A phenylalanine, lying on a strand with a tryptophan to either side, marks the site this nanobody is modelled against. The target is an AP2/ERF domain-containing protein from Catenulispora, possibly just one domain of it.

Target sequence: MNVSSHPTIPGLCNGWGDGFFSTIRAMNLPEGRRWRTNAWRTRENTHDYLGDFTSRADAVAAVAEWAGGDL

Starting nanobody: QVQLQESGGGLVQAGGSLRLSCAVSGSISDILYDGWYRQAPGKQREFVASIVGGGSADYRDSVKGRFTISRDNAKNTVYLQMNSLKPEDTAVYYCNARVYEPDELADPESYWGQGTQVTVSS

This is the structural model for those sequences.
Amino acid sequence: MNVSSHPTIPGLCNGWGDGFFSTIRAMNLPEGRRWRTNAWRTRENTHDYLGDFTSRADAVAAVAEWAGGDL
Amino acid sequence: QVQLQESGGGLVQAGGSLRLSCAVSGSISDILYDGWYRQAPGKQREFVASIVGGGSADYRDSVKGRFTISRDNAKNTVYLQMNSLKPEDTAVYYCNARVYEPDELADPESYWGQGTQVTVSS
């Protein structure tokens, strides 16, 4: 899985691999800073909301787990 | 608000080429994903090709080596170069984009174009 920070949108990170892509967006919510994580299977054109994580590392790990489960 | 416009479809003989375009317009902060899908009469819509924000491309196996997806970020336009066309490629081709709009809490939204007909005669 590849991960890269977006060049201009603060706190936005993209992940991608074979047949999927994901977004990890840092947000300042009332409960604290979160990394909102979404992923898509491109061939099925389907979407999964993976959660709001308390660290970027946990968000990346969640995408990796989600991708490996079906791929 | 966000609109997708396909163009470049038409009638071509087998072995020929076409280049499809999908222009994305409207109020957007970024385009995460652009995809091409196609649907022939009486069949389900199927994935053809996609390109994600990092420029990584993916293809349906039956079009690999014949079709190329690319994006011009300055024009917010995605292209599908279709070479060595076969009658089985005949379908309406739809553009799909997933975008973040100007709202920091908004989830990304998906938009579809109206479709452009590609007909490949033998």
């Amino acid at each position: 899985m590849n991960v890269s920070s977006h060049p201009t949108i603060p706190g936005l990170c993209n992940g991608w691999g074979d047949g999927f892509f994901s977004t990890i967006r840092a947000m300042n919510l009332p409960e604290g800073r979160r990394w909102r994580t979404n992923a898509w299977r491109t061939r099925e054109n389907t979407h999964d909301y993976l959660g709001d994580f308390t660290s970027r590392a946990d968000a990346v790990a969640a995408v990796a787990e989600w991708a490996g489960g079906d791929l | 608000q966000v609109q997708l416009q396909e163009s470049g479809g038409g009638l071509v003989q087998a072995g020929g080429s076409l280049r499809l375009s999908c222009a994305v317009s409207g109020s957007i902060s970024d385009i995460l994903y652009d995809g091409w899908y196609r649907q022939a009469p009486g069949k389900q819509r199927e994935f053809v090709a996609s390109i994600v924000g990092g420029g990584s491309a993916d293809y349906r196996d039956s079009v690999k080596g014949r079709f190329t997806i690319s994006r011009d970020n300055a024009k917010n336009t995605v292209y599908l170069q279709m070479n060595s066309l076969k009658p089985e490629d005949t379908a309406v081709y739809y553009c799909n984009a997933r975008v973040y709009e100007p709202d920091e809490l908004a989830d990304p939204e998906s938009y579809w174009g109206q479709g452009t007909q590609v007909t490949v005669s033998s």

Every structure and binding effect here is a prediction and may be mistaken. Numbering runs sequentially along each chain, without an antibody scheme.

That phenylalanine is the target's F21, and the tryptophans are W16 and W40. The starting nanobody surrounds F21 with L32 and Y33 from CDR1, V52 from CDR2 and R98 from CDR3. Its D30 reaches the target loop carrying H6, while its framework and CDR2 meet target T42, R43 and N45. All substitutions are in the nanobody, and each design is built on the running best and compared with it.

The first design combines R98L and L105K, and the modelled interface improves. L98 lies against the target's F21 and W40 just as the arginine did, so the gain may come from covering those rings without burying a charge. K105 only grazes target R25, where the leucine had no steady contact. Their separate effects are unknown, and both enter the running best.

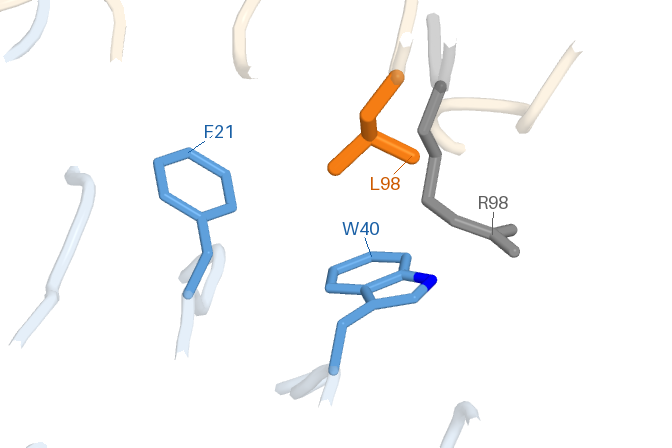
R98L beside F21 and W40, with the old side chain in gray, the new one in orange and target residues in blue. In every panel, a dashed line is a polar contact in that particular model; only those that persist from model to model count as bonds in the text.

With D30S, L32E and G53I added, predicted affinity increases. S30 keeps the aspartate's hydrogen bond to target H6. E32 still touches F21, as the leucine did, but its carboxylate also hydrogen-bonds to H6 and N14. I53 rests against H6 and P7, where glycine had no side chain to offer. Together they plausibly secure the H6 loop with both polar and nonpolar contacts, and all three are carried forward.

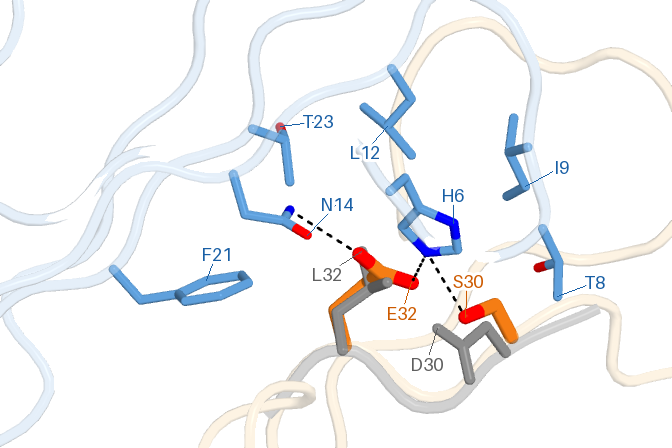
L32E and D30S near target H6, N14 and F21.

The design with S30F and Y33L is predicted to bind far worse. F30 touches target H6 and I9 but cannot make the serine's hydrogen bond, and the bond from nanobody E32 to H6 disappears too. L33 keeps the tyrosine's contact with F21 but no longer reaches T42. Either change could be responsible, and neither is kept.

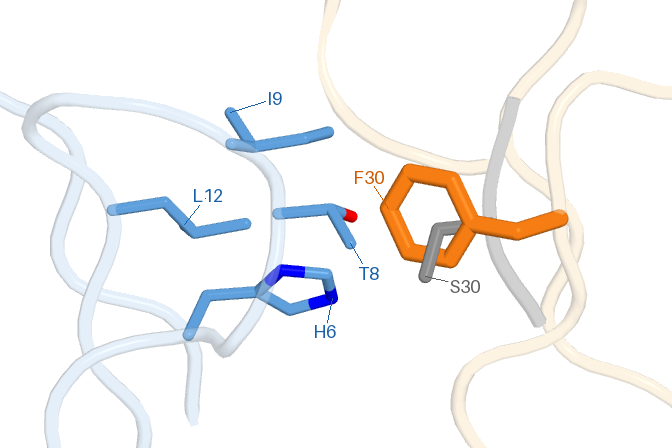
S30F beside target H6, T8, I9 and L12.

On its own, I53M makes predicted affinity decrease. Methionine meets the same target residues as isoleucine, H6 and P7, so the contacts do not explain the loss. A flexible chain may simply fit there less snugly than a branched one. The running best keeps I53.

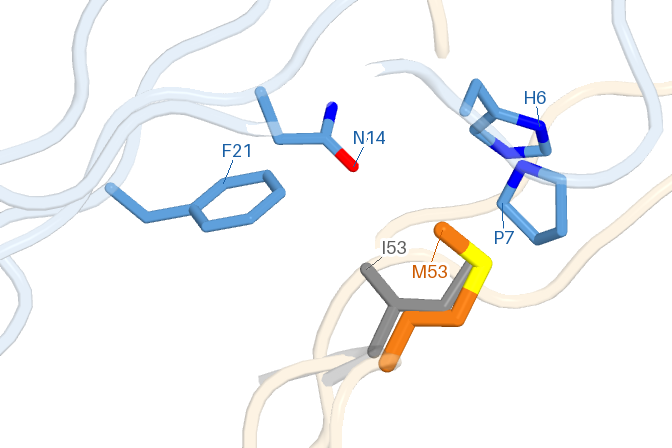
I53M next to target H6 and P7.

S30L is expected to give a much weaker binder. Leucine trades the serine's hydrogen bond for nonpolar contact with target H6 and I9. Nanobody E32 again loses its bond to H6, and I53 loses P7. Since phenylalanine produced the same pattern, I infer that hydrophobic bulk at position 30 disturbs the whole arrangement around the histidine. Serine stays.

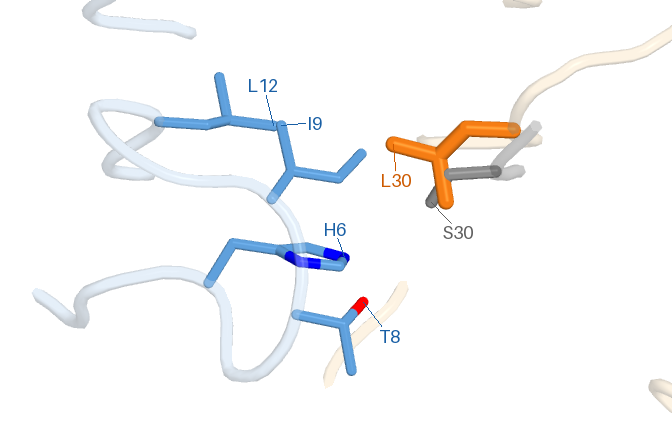
S30L with target H6, T8, I9 and L12.

With P108L in CDR3, the modelled interface deteriorates sharply. Leucine still lies against target W40, as proline did, but contacts vanish elsewhere: nanobody S30 with H6, I53 with P7, and Y100 with T23. Proline restricts the backbone, so it may hold CDR3 in a shape that seats the rest of the nanobody. It remains in the running best.

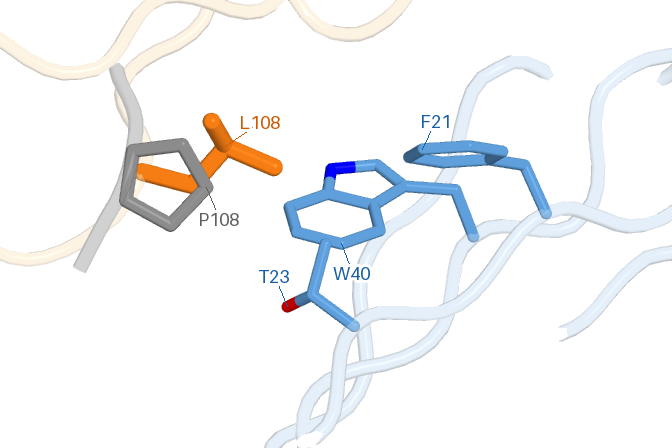
P108L near target W40, F21 and T23.

The next design carries S29F, I53P and K105N, and predicted affinity decreases steeply. F29 leans on target I9, which serine only brushed. P53 keeps H6 but gives up P7, and N105 touches M27 in place of a backbone hydrogen bond that K105 makes to R25 in the running best. Hydrogen bonds from nanobody S30 to H6, and from Y37 and N96 to N45, also go. Losses at both ends of the site suggest a shifted fit, and the set is dropped.

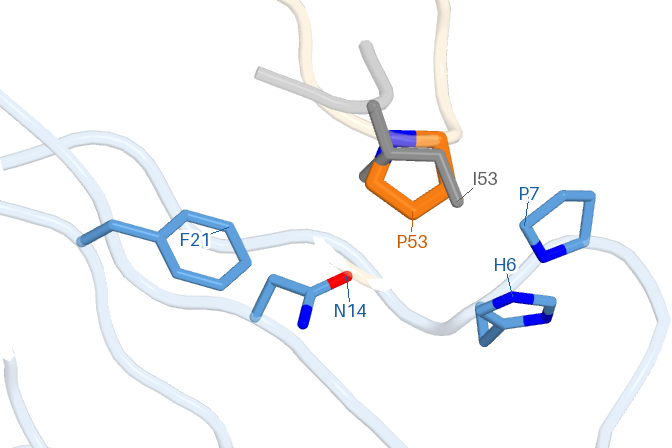
I53P beside target H6 and P7.

Pairing I53L with L98A gives a design predicted to bind worse. L53 preserves the contacts with target H6 and P7, whereas A98 touches F21 but falls short of W40. Nanobody E32 also slips off F21. A gap left beside the two rings is a reasonable explanation, though the change of shape at 53 may contribute. The running best is unchanged.

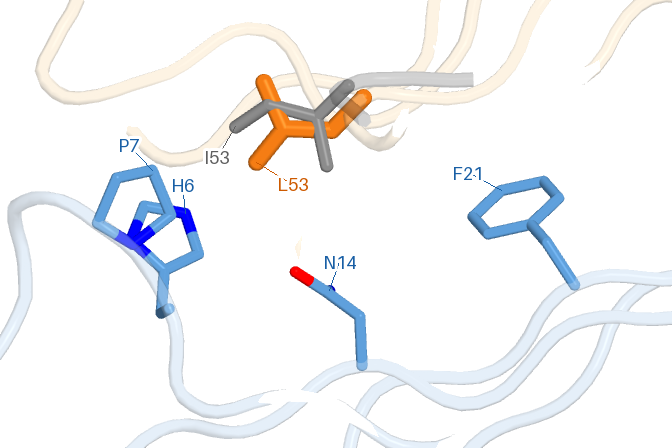
I53L among target H6, P7, N14 and F21.

When Y33S and I53P come together, the modelled interface deteriorates badly. S33 retains contact with target F21 but loses T42, and P53 leaves H6 and P7, merely skimming N14 and F21. The same hydrogen bonds to H6 and N45 disappear as in the earlier proline-53 design. That recurrence casts suspicion on the proline, but removing the ring at 33 could matter as much. Both are discarded.

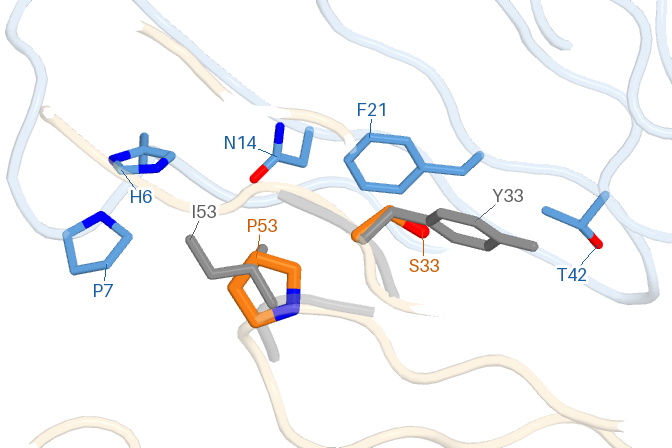
I53P and Y33S with target H6, P7, F21 and T42.

D58E leaves predicted affinity about the same. The aspartate forms a salt bridge with target R43 while sitting close to the like charge of D18. The longer glutamate gives up that bridge, touches D18 and hydrogen-bonds to the backbone of G19, with the repulsion unrelieved. Gains and losses seem to cancel, and D58 stays.

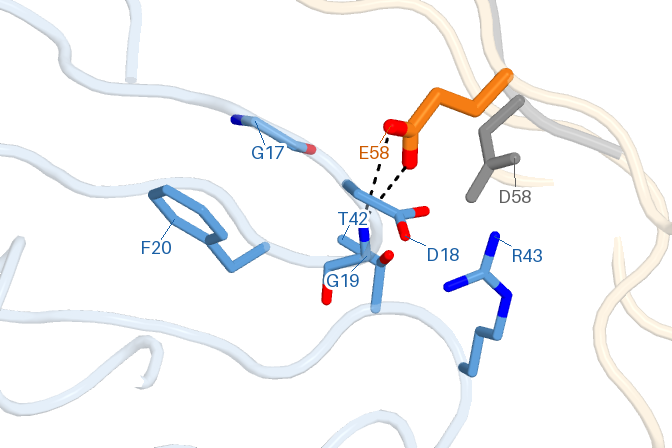
D58E near target D18, G19 and R43.

With Y33F, the nanobody is expected to be a stronger binder. Phenylalanine contacts target F21 and T42 just as tyrosine did, so no new contact accounts for the gain. The hydroxyl had no evident hydrogen-bond partner on the target, and removing it may spare the cost of burying a polar group while preserving the ring. F33 joins the running best.

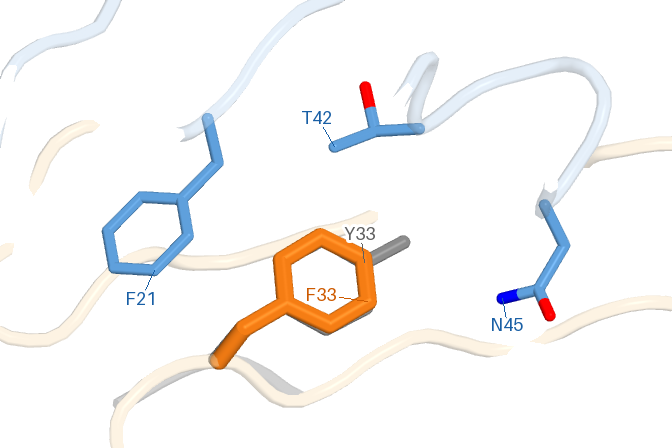
Y33F beside target F21, T42 and N45.

Combining I53L, E104N and A106S makes predicted affinity decrease. In the running best, I53 now touches target F21 as well as H6 and P7, and leucine keeps only the latter two. Neither residue at 104 has a steady target contact, and S106 meets M27 as alanine did. Nanobody Y100 loses its hydrogen bond to T23. A poorer fit at 53, or a hydroxyl against methionine, could be the cost, and none of the three is retained.

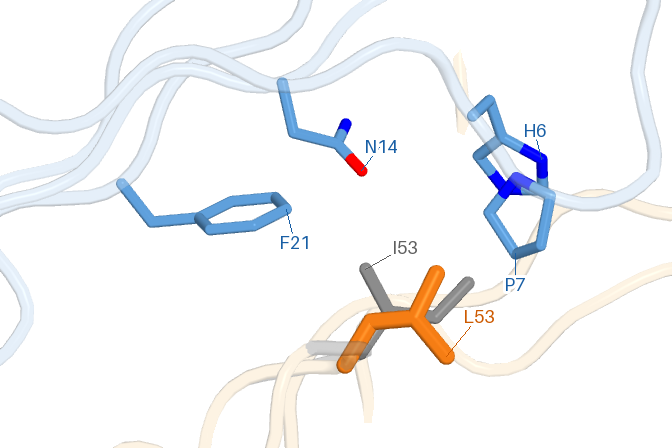
I53L with target H6, P7, N14 and F21.

E32L with D58T is predicted to bind worse. Restoring leucine at 32 preserves contact with target F21 but forfeits the hydrogen bonds to H6 and N14. T58 hardly reaches D18, G19 or R43, so the salt bridge goes along with the repulsion. Nanobody Y100 also parts from T23. The lost polar contacts probably outweigh any relief, and both acidic residues stay.

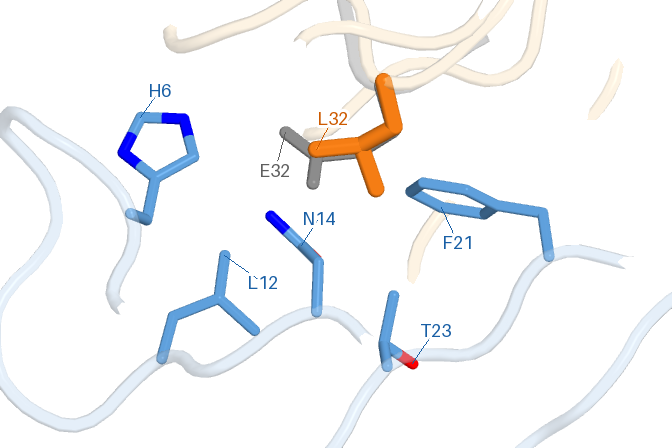
E32L near target H6, N14 and F21.

The modelled interface deteriorates with S29R and I53V. R29 makes fuller contact with target I9 than serine did, but V53 has no steady contact at all, where isoleucine spanned H6, P7 and F21. Valine has the same branching with one carbon fewer and may simply be too short, although the arginine's effect cannot be separated. The pair is set aside.

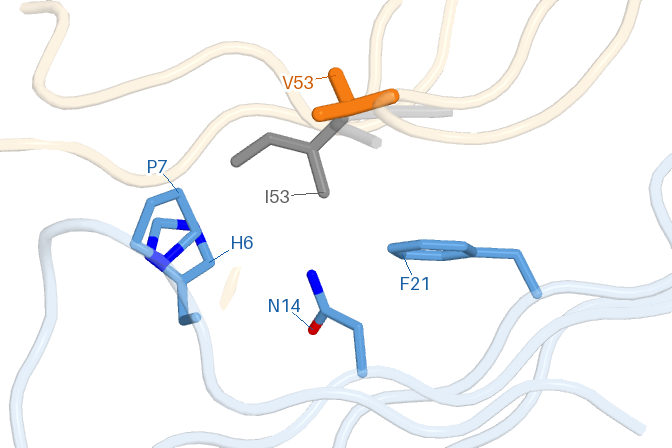
I53V beside target H6, P7 and F21.

L98I alone yields a design expected to be a weaker binder. Both isomers touch target F21 and W40, yet nanobody S30 loses its bond to H6, I53 leaves F21, and Y100 leaves I9. Branching closer to the backbone may nudge the surrounding loops, which would mean that shape matters here as well as hydrophobicity. L98 is kept.

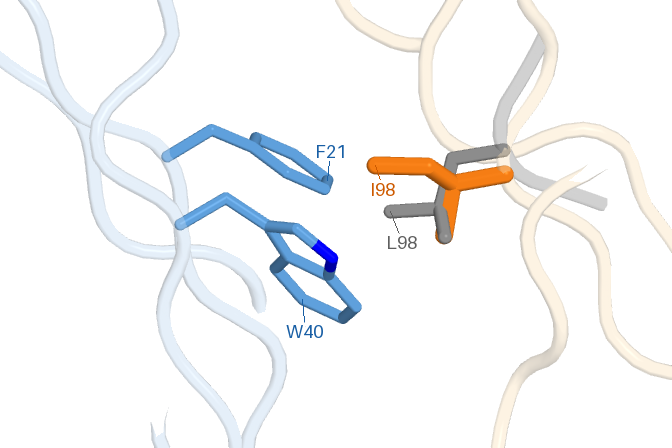
L98I against target F21 and W40.

After E32I, predicted affinity decreases by a wide margin. Isoleucine still touches target F21 but cannot hydrogen-bond to H6 or N14, and nanobody I53 loses its own contact with F21. As a lone substitution, this is the clearest evidence for glutamate at 32, probably because it satisfies the polar groups beside the ring. The running best holds on to E32.

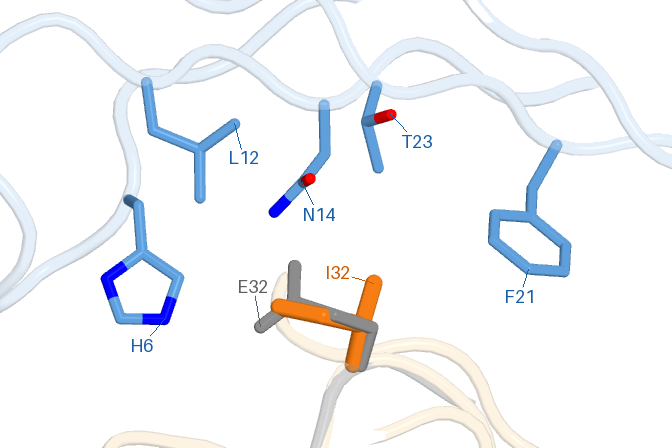
E32I among target H6, L12, N14, F21 and T23.

A design with E32A and D58T is predicted to bind worse. A32 keeps only the contact with target F21, and nanobody I53 comes away from H6 and P7. This time T58 replaces the salt bridge with hydrogen bonds to D18 and the G19 backbone, while nanobody F47 and S50 pick up T42. Those gains apparently fail to make up for releasing the H6 loop, and neither substitution is adopted.

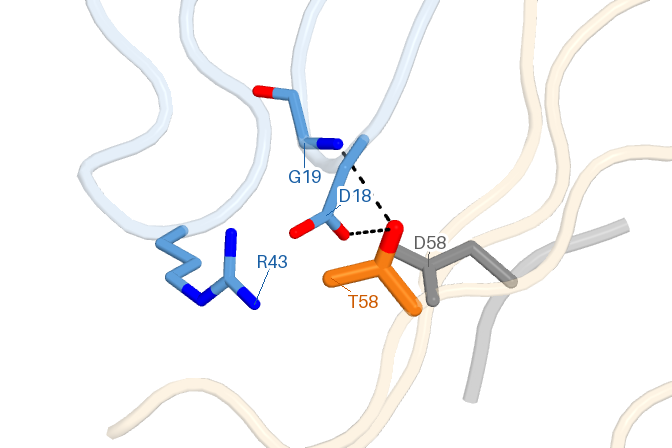
D58T with target D18, G19 and R43.

With S29V and D107L, the modelled interface deteriorates. V29 rests on target I9, which serine scarcely touched. D107 formed a salt bridge with target R36 and a hydrogen bond with N38, and leucine exchanges these for contact with N38, W40 and H47. Nanobody Y100 loses T23 as well. Extra nonpolar surface seems a poor substitute for the charge pair, though valine may share the blame. The running best stands.

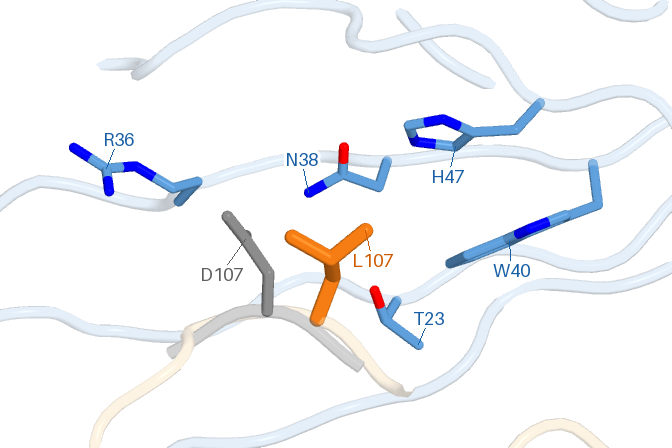
D107L near target R36, N38, W40 and H47.

E32N together with I53S is expected to make a far weaker binder. N32 keeps the hydrogen bond to target N14 and the contact with F21, but loses H6. S53 gains a backbone hydrogen bond to N14 while abandoning H6, P7 and F21. Both positions thus let go of the histidine, which likely explains why the polar contacts with N14 do not suffice. Neither substitution is taken up.

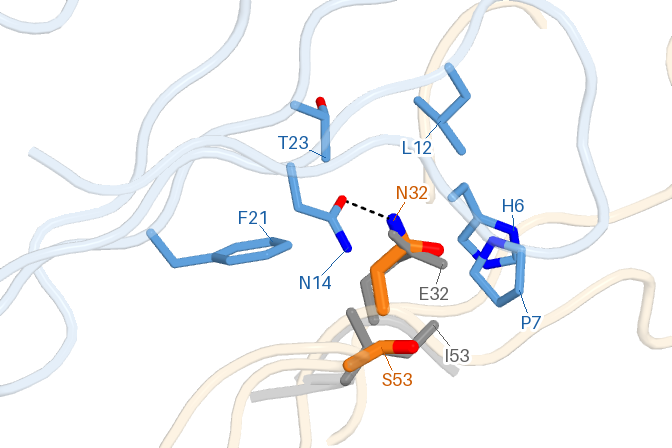
E32N and I53S around target H6, P7, N14 and F21.

The best design overall is the one reached with Y33F, carrying D30S, L32E, Y33F, G53I, R98L and L105K. It is predicted to bind far better than the starting nanobody, and its interface is modelled with confidence.

Final sequence: QVQLQESGGGLVQAGGSLRLSCAVSGSISSIEFDGWYRQAPGKQREFVASIVIGGSADYRDSVKGRFTISRDNAKNTVYLQMNSLKPEDTAVYYCNALVYEPDEKADPESYWGQGTQVTVSS

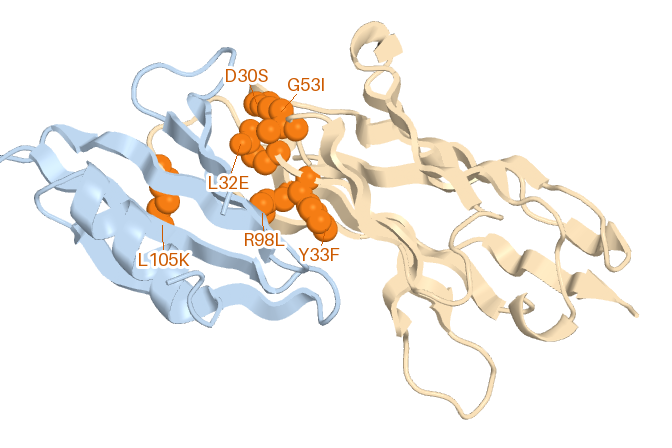
The final complex, with the target in pale blue, the nanobody in pale orange and side chains that differ from the start as orange spheres.

For this target, the predictions favor a closely fitted nonpolar cover over F21 and W40: phenylalanine at nanobody position 33, leucine at 98 and proline at 108. Around the target's H6, they favor a small hydrogen-bonding residue at 30, a glutamate at 32 that reaches both H6 and N14, and an isoleucine at 53 spanning H6, P7 and F21. Aspartate at 107 appears worth keeping opposite R36, while 58 accepts either acidic residue. Nanobody V52 against W16, Y100 along L12 and T23, and Y37 and N96 at N45 complete the modelled interface, though they were never varied.

The predictions argue against hydrophobic bulk at 30, nonpolar residues at 32 and replacing the proline at 108. They give no support to shrinking 33, 53 or 98, or to enlarging 29 to reach I9, although those changes were only tried in combinations. Even close substitutes, methionine at 53 and isoleucine at 98, lower predicted affinity, so these side chains need the appropriate shape as well as the appropriate chemistry.